# Antibody Fv mutations against a UPF0033 domain-containing protein

The target is a UPF0033 domain-containing protein from the Terrabacteria group.

Target sequence, whose residues carry no prefix: MSNSADLAIADRWDAEDLGCGELVMKLRSRMLALNPGEIFELIATDEGAIIDIPAWCSLTGHTLAVAQPPRFLIRRKDS

Starting Fv, numbered sequentially along its heavy (H:) and light (L:) chains: VH: QVQLVQSGAEVKKPGSSVKVSCKASGYTFSKVYLHWVRQAPGQGLEWIGVILPGFGKAAYNQKFKGRATITADKSTSTAYMELSSLRSEDTAVYYCARELQIGGRSQGALAVWGQGTLVTVSS VL: QIQLTQSPSSLSASVGDRVTITCSASSSIYFLYWYQQKPGKAPKAWIYKTSNLASGVPSRFSGSGSGTDYTLTISSLQPEDFATYYCQQAEGTPLTFGGGTKVEIK

Here is the predicted structure of the unmutated complex.
Amino acid sequence: MSNSADLAIADRWDAEDLGCGELVMKLRSRMLALNPGEIFELIATDEGAIIDIPAWCSLTGHTLAVAQPPRFLIRRKDS
Amino acid sequence: QVQLVQSGAEVKKPGSSVKVSCKASGYTFSKVYLHWVRQAPGQGLEWIGVILPGFGKAAYNQKFKGRATITADKSTSTAYMELSSLRSEDTAVYYCARELQIGGRSQGALAVWGQGTLVTVSS
Amino acid sequence: QIQLTQSPSSLSASVGDRVTITCSASSSIYFLYWYQQKPGKAPKAWIYKTSNLASGVPSRFSGSGSGTDYTLTISSLQPEDFATYYCQQAEGTPLTFGGGTKVEIK
Repeated sequence: MSNSADLAIADRWDAEDLGCGELVMKLRSRMLALNPGEIFELIATDEGAIIDIPAWCSLTGHTLAVAQPPRFLIRRKDS
Repeated sequence: QVQLVQSGAEVKKPGSSVKVSCKASGYTFSKVYLHWVRQAPGQGLEWIGVILPGFGKAAYNQKFKGRATITADKSTSTAYMELSSLRSEDTAVYYCARELQIGGRSQGALAVWGQGTLVTVSS
Repeated sequence: QIQLTQSPSSLSASVGDRVTITCSASSSIYFLYWYQQKPGKAPKAWIYKTSNLASGVPSRFSGSGSGTDYTLTISSLQPEDFATYYCQQAEGTPLTFGGGTKVEIK
């Protein structure tokens, strides 16, 4: 069967090493532009992203579908 | 009913600091972005910064970086904005504002506003 | 930083007039937000995500636009609509507001 490599990515952003507060604020702005259930690809090389992105997703309700730093796939929450 | 209640007006001298509080009620404080915006007399709106209290790390307008500190105390559901090295042009009404929530989703707009805190900086 | 330019900065209009306020962004954005503010009061969220009316906003208000060019329109101005209107973007840091459009009685 096909693997999840066929996931449709609605938008993407390479944040480079952008810092934690600024990273999640800009990520939030980009997530607002998606439809519920759509997937966003984030590349984040900031050392704190490994901790911050999962924590942010848990607090906001977005689903962290893939966490393979520096790459994260985030599904926009339905509600 | 969602409410944001701010601390009272302050009169400050140039070079001092002010810390404005914003007590939230009626929603899950940790999970919703809370912004700080100011408005000088007769002027428009200026964004200072934002915090997601459960996350704890603020983002700032670069204009205020180094002078503004935004924090949140989850145990009291209270956010704070401290502005240091005050100048006369910092005279303004300072607002906290919570993002619009529809069905538990933030819509990006600032829908619930505190009553505002007038900070007057004069010698 | 994304600059928002509102036009006009003020206007005088009569009850019943159609009013259009524009907001131009210095670079493309996905959504624009509008606020109404009356003297001595905090701003009120009015239109979110370009075209959605906030709760309690009368249907004579509408918002439209995309890219860099956005409008707020009042189809038939009423006495309670005399206020200052601000546009706002939330894509870049800092979040920025337009300079405001004051709508006054003619």

Every structure and every effect on binding described here comes from a computational prediction, not a measurement.

## Round 1: L:A54E and L:L95F

L:A54E changes a CDR-L2 alanine with no lasting target contact, and L:L95F changes a CDR-L3 leucine that rests against target Met25. With both mutations, the binder may well bind more avidly, according to the model, and the pair is carried forward.

L:Glu54 makes no lasting contact either, L:Phe95 stays against Met25, and L:Glu91 gains a backbone hydrogen bond to Ser29. The larger ring may cover the methionine better, although neither mutation is tested alone.

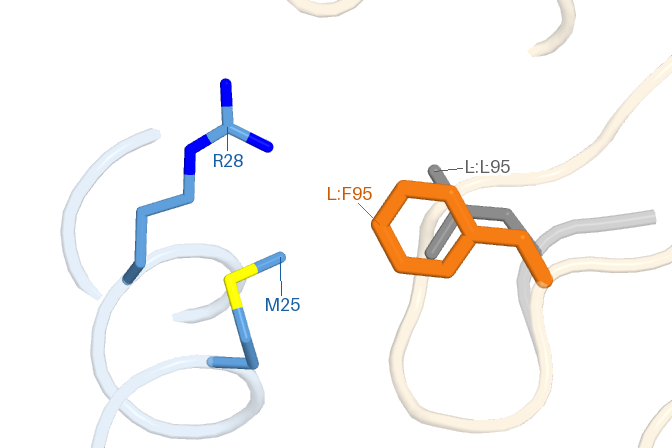
L:L95F beside target Met25 and Arg28, with the old side chain in gray, the new one in orange and target residues in blue. The close-ups each come from a single predicted structure, whose polar contacts are dashed; the text counts only contacts that most of the models share.

## Round 2: H:A59I

H:A59I enlarges a CDR-H2 alanine that lies against Gly21, Glu22 and Met25 on a target helix. Predicted affinity turns out lower than for the best design so far, so alanine stays.

The model cannot place this variant reliably. A branched side chain probably needs more room than the helix leaves.

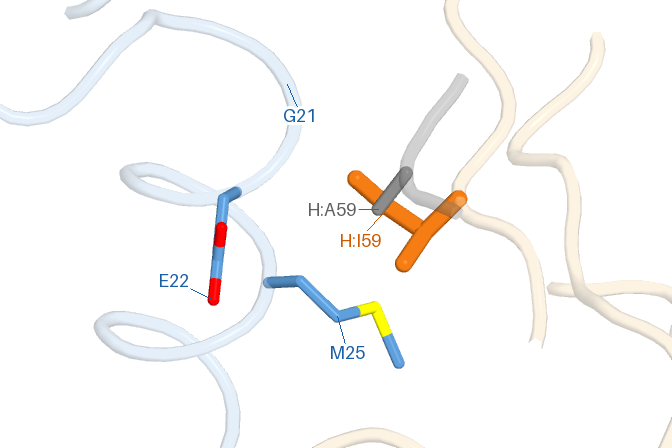
H:A59I with target Gly21, Glu22 and Met25.

## Round 3: H:F55R and H:S106H

H:F55R replaces a CDR-H2 ring that touches Val24, Asp52 and Trp56, while H:S106H replaces a CDR-H3 serine that hydrogen-bonds to Arg28. Per the model, binding moves sharply downward, and both mutations are dropped.

No dependable arrangement of the complex emerges. Arginine may suit the largely nonpolar site poorly despite nearby Asp52, and histidine may crowd Arg28, but the two effects cannot be separated.

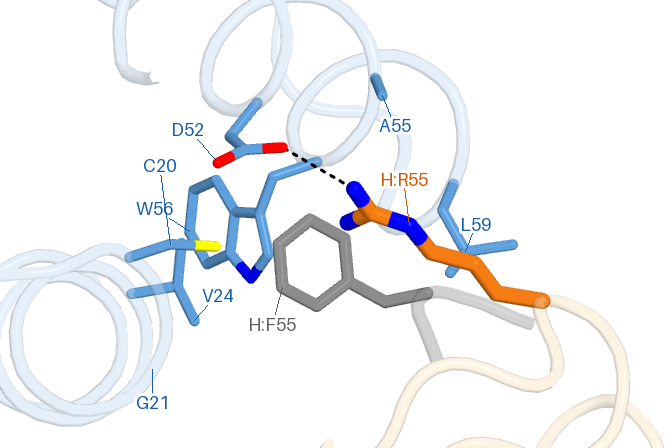
H:F55R among target residues including Val24, Asp52 and Trp56.

## Round 4: H:Y33T

H:Y33T shortens a CDR-H1 tyrosine that leans on Met25 and Arg28 and hydrogen-bonds to Trp56. The variant's modelled grip is looser than before, and tyrosine is retained.

H:Thr33 still touches Met25 and Arg28, but the bond to Trp56 disappears, as does the contact between L:Phe95 and Met25. Threonine has a hydroxyl too, but apparently lacks the reach to use it here.

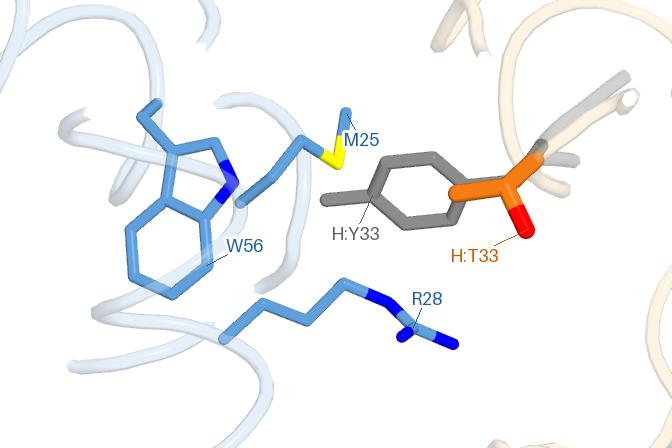
H:Y33T with target Met25, Arg28 and Trp56.

## Round 5: H:V50Y and L:F95Y

H:V50Y in CDR-H2 and L:F95Y in CDR-L3 replace two nonpolar side chains that both meet Met25. With the two tyrosines, the binder is expected to bind far less avidly, and neither is kept.

The model finds no convincing binding position. Extra bulk and two hydroxyls around one methionine could overfill the site, though this round alone cannot assign the loss to either mutation.

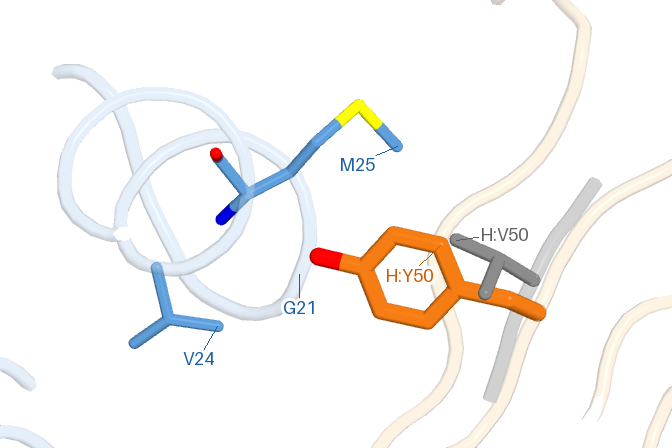
H:V50Y with target Gly21, Val24 and Met25.

## Round 6: L:Y30V

L:Y30V removes a CDR-L1 ring that sits against Ala33. Computed affinity turns out essentially unchanged, and the best design so far keeps its tyrosine.

L:Val30 has no persistent contact with the target, which suggests that touching Ala33 contributes little.

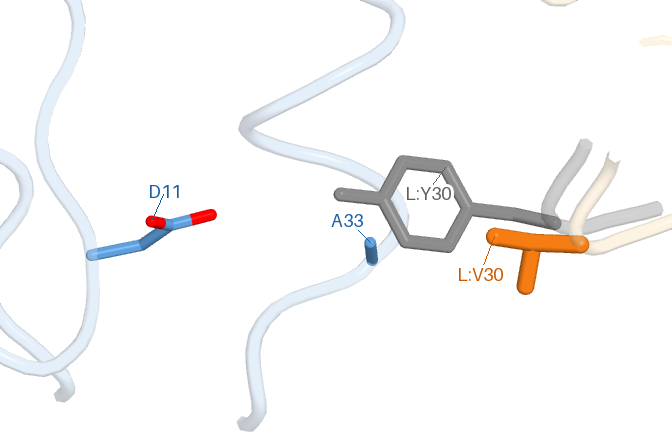
L:Y30V with target Asp11 and Ala33.

## Round 7: L:Y30F and L:F95Y

L:Y30F takes the hydroxyl off the ring beside Ala33, and L:F95Y adds one to the ring beside Met25. Per the model, binding moves neither clearly up nor down, so the pair is not adopted.

L:Phe30 only grazes Ala33. L:Tyr95 keeps Met25 and adds a hydrogen bond to Arg28, while H:Leu52 loses touch with Leu59. Since L:Tyr95 is tolerated here, H:V50Y is the likelier source of the loss in round 5, alone or through the combination.

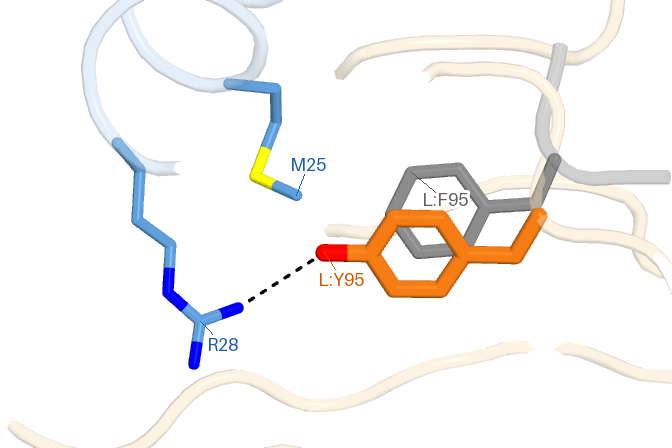
L:F95Y with target Met25 and Arg28.

## Round 8: H:S106P

H:S106P replaces the CDR-H3 serine that hydrogen-bonds to Arg28. The variant's predicted grip is tighter than before, and it becomes the best design so far.

H:Pro106 now rests against Arg28. H:Arg105 gains contact with Leu32 and L:Thr93 with Met25, while H:Arg105 lets go of Ser79 and H:Ala59 of Gly21. Proline restricts the backbone and may hold the loop in a shape worth more than the lost hydrogen bonds.

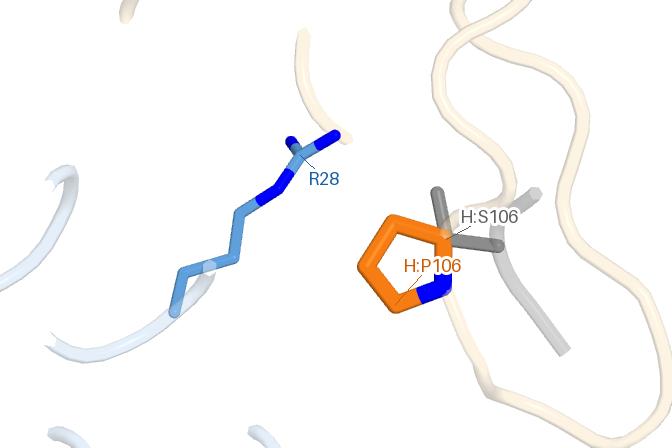
H:S106P with target Arg28.

## Round 9: H:F55V and H:P106L

H:F55V shrinks the ring lying on Val24, Asp52 and Trp56, and H:P106L replaces the proline against Arg28. With these mutations, the binder is predicted to bind much less avidly, and both are discarded.

The variant's placement is too uncertain to read contacts from. Lost aromatic surface, a more flexible CDR-H3, or both could be responsible.

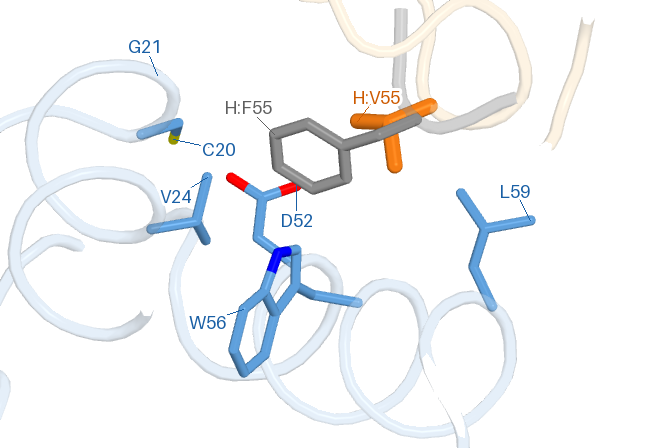
H:F55V, laid onto the earlier design's pose, with target residues including Val24, Asp52 and Trp56.

## Round 10: H:G103D and H:Q107E

H:G103D and H:Q107E add two acidic side chains to CDR-H3, where the glycine just brushes Lys77 and Ser79 and the glutamine has no regular target partner. Predicted affinity turns out higher, and both are carried forward.

H:Asp103 makes a backbone hydrogen bond to Ser79, while H:Glu107 still has no regular partner. Contact with Cys20 passes from H:Lys57 to H:Phe55. Negative charge plausibly suits a region bearing Arg76 and Lys77, but no new salt bridge appears, and the credit belongs to the pair.

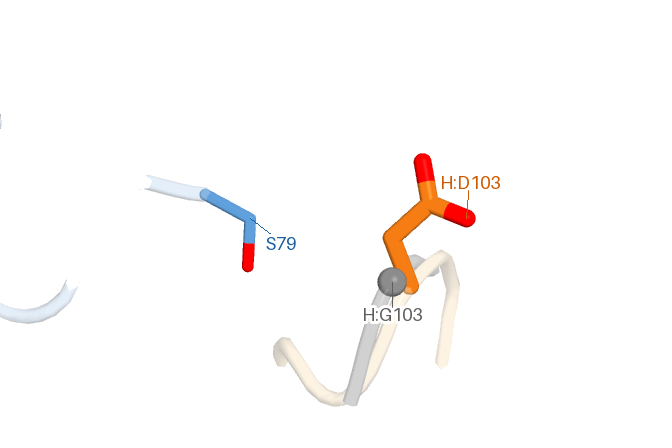
H:G103D with target Ser79.

## Round 11: H:F55Y

H:F55Y adds a hydroxyl to the ring that now touches Cys20, Val24, Asp52 and Trp56. Per the model, binding moves steeply downward relative to the best design so far, and phenylalanine stays.

There is no trustworthy structure to show why. The ring tip may occupy a snug space with neither room nor a partner for a hydroxyl.

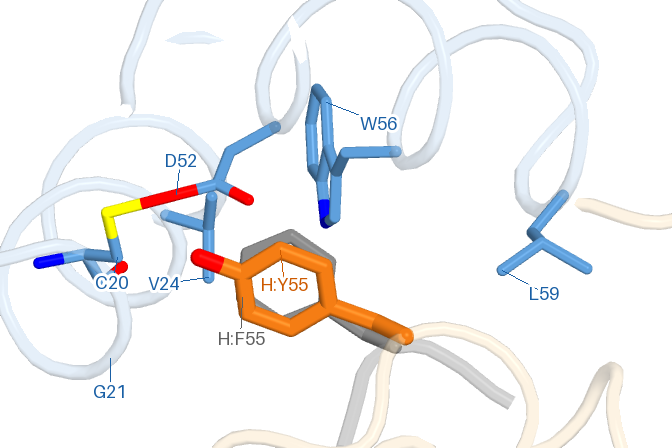
H:F55Y with target residues including Cys20, Val24, Asp52 and Trp56.

## Round 12: H:F55I

H:F55I exchanges the same ring, on Cys20, Val24, Asp52 and Trp56, for a branched aliphatic side chain. The variant's computed grip is looser than before, so it is set aside.

H:Ile55 touches Trp56 and Leu59 but misses the other three residues. H:Lys57 no longer lies against Asp52, nor H:Arg105 against Leu32, although other binder residues gain contacts with Cys20, Arg28 and Lys77. Being nonpolar seems insufficient here, and the flat phenyl ring probably fills the site better.

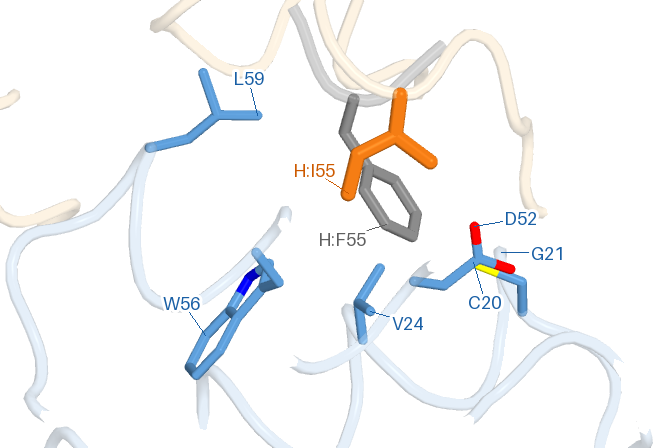
H:F55I with target residues including Val24, Asp52, Trp56 and Leu59.

## Round 13: H:L52G and H:K57L

In CDR-H2, H:L52G removes the side chain that meets Leu59, and H:K57L replaces a lysine that lies along Asp52 and forms a salt bridge with it. With both, the modelled binder may well bind far less avidly, and neither is kept.

The model does not settle on a complex. Giving up a nonpolar contact and a charge pair together is a likely cause, with each mutation's share unknown.

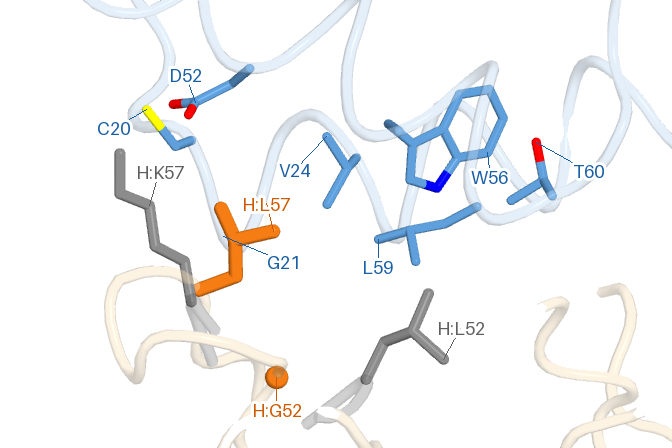
H:K57L and H:L52G with target residues including Cys20, Asp52 and Leu59.

## Round 14: H:Y33F and H:P106S

H:Y33F removes the hydroxyl that bonds to Trp56 from the ring on Met25 and Arg28, and H:P106S returns the proline on Arg28 to serine. Predicted affinity turns out much lower, and the pair is rejected.

H:Phe33 keeps Met25 and Arg28 without the hydrogen bond. H:Ser106 only skims Arg28, Leu32 and Lys77, and H:Arg105 loses Leu32, while L:Tyr30 regains Ala33. Rounds 4 and 8 suggest that both mutations contribute to the loss.

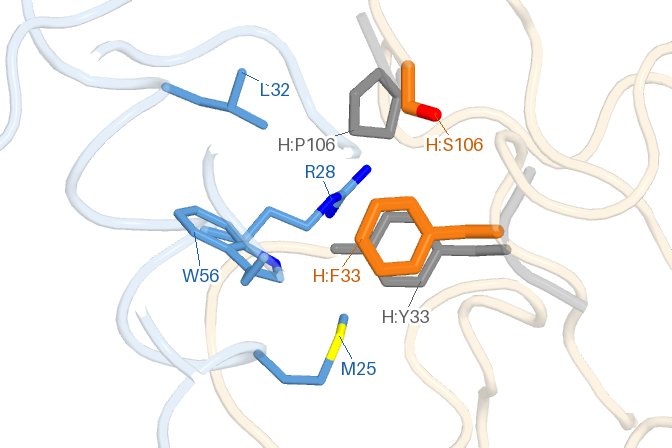
H:Y33F and H:P106S with target Met25, Arg28, Leu32 and Trp56.

## Round 15: H:R105I

H:R105I replaces a CDR-H3 arginine that touches Leu32, hydrogen-bonds to the Ser79 backbone and sits close to Arg76. Per the model, binding moves upward, and the mutation is kept.

H:Ile105 settles against Lys77 and Ser79, and the Cys20 contact returns from H:Phe55 to H:Lys57. Relief of the repulsion from Arg76 probably outweighs the lost hydrogen bond.

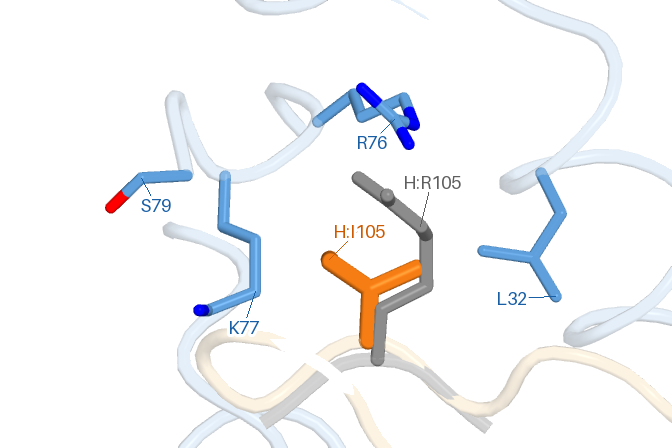
H:R105I with target Leu32, Arg76, Lys77 and Ser79.

## The resulting design

The best design overall comes from round 15 and carries H:G103D, H:R105I, H:S106P, H:Q107E, L:A54E and L:L95F. It is predicted to bind far better than the starting Fv, with moderate confidence in the modelled interface.

Its sequence: VH: QVQLVQSGAEVKKPGSSVKVSCKASGYTFSKVYLHWVRQAPGQGLEWIGVILPGFGKAAYNQKFKGRATITADKSTSTAYMELSSLRSEDTAVYYCARELQIDGIPEGALAVWGQGTLVTVSS VL: QIQLTQSPSSLSASVGDRVTITCSASSSIYFLYWYQQKPGKAPKAWIYKTSNLESGVPSRFSGSGSGTDYTLTISSLQPEDFATYYCQQAEGTPFTFGGGTKVEIK

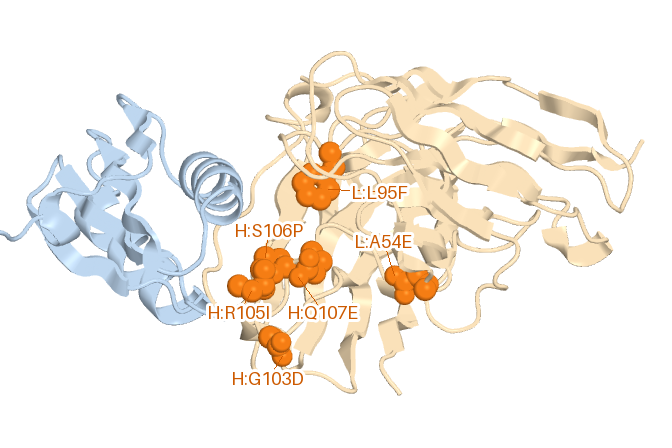
The whole final complex, with the target in pale blue, the binder in pale orange and side chains that differ from the start as orange spheres.

## What this target wants from a binder

The predictions favor close, mostly nonpolar packing around Met25, supplied by H:Tyr33, H:Val50, H:Ala59, L:Thr93 and L:Phe95. H:33 does best as tyrosine, which also hydrogen-bonds to Trp56, and L:95 appears to accept phenylalanine or tyrosine. Extra bulk is disfavored at H:59 and probably at H:50, whereas L:30 tolerates change.

At Val24, Asp52 and Trp56, the model prefers phenylalanine at H:55, where isoleucine is worse and tyrosine far worse. H:Leu52 on Leu59 and the salt bridge from H:Lys57 to Asp52 seem worth preserving, though they are only tested together. The final model also pairs H:Glu99 with Arg28 and framework H:Lys65 with Glu22, two salt bridges that no round probes.

In CDR-H3, the predictions favor proline at H:106 against Arg28, uncharged isoleucine at H:105 beside Lys77 and Ser79, and the acidic pair at H:103 and H:107. They argue against placing positive charge next to Arg76.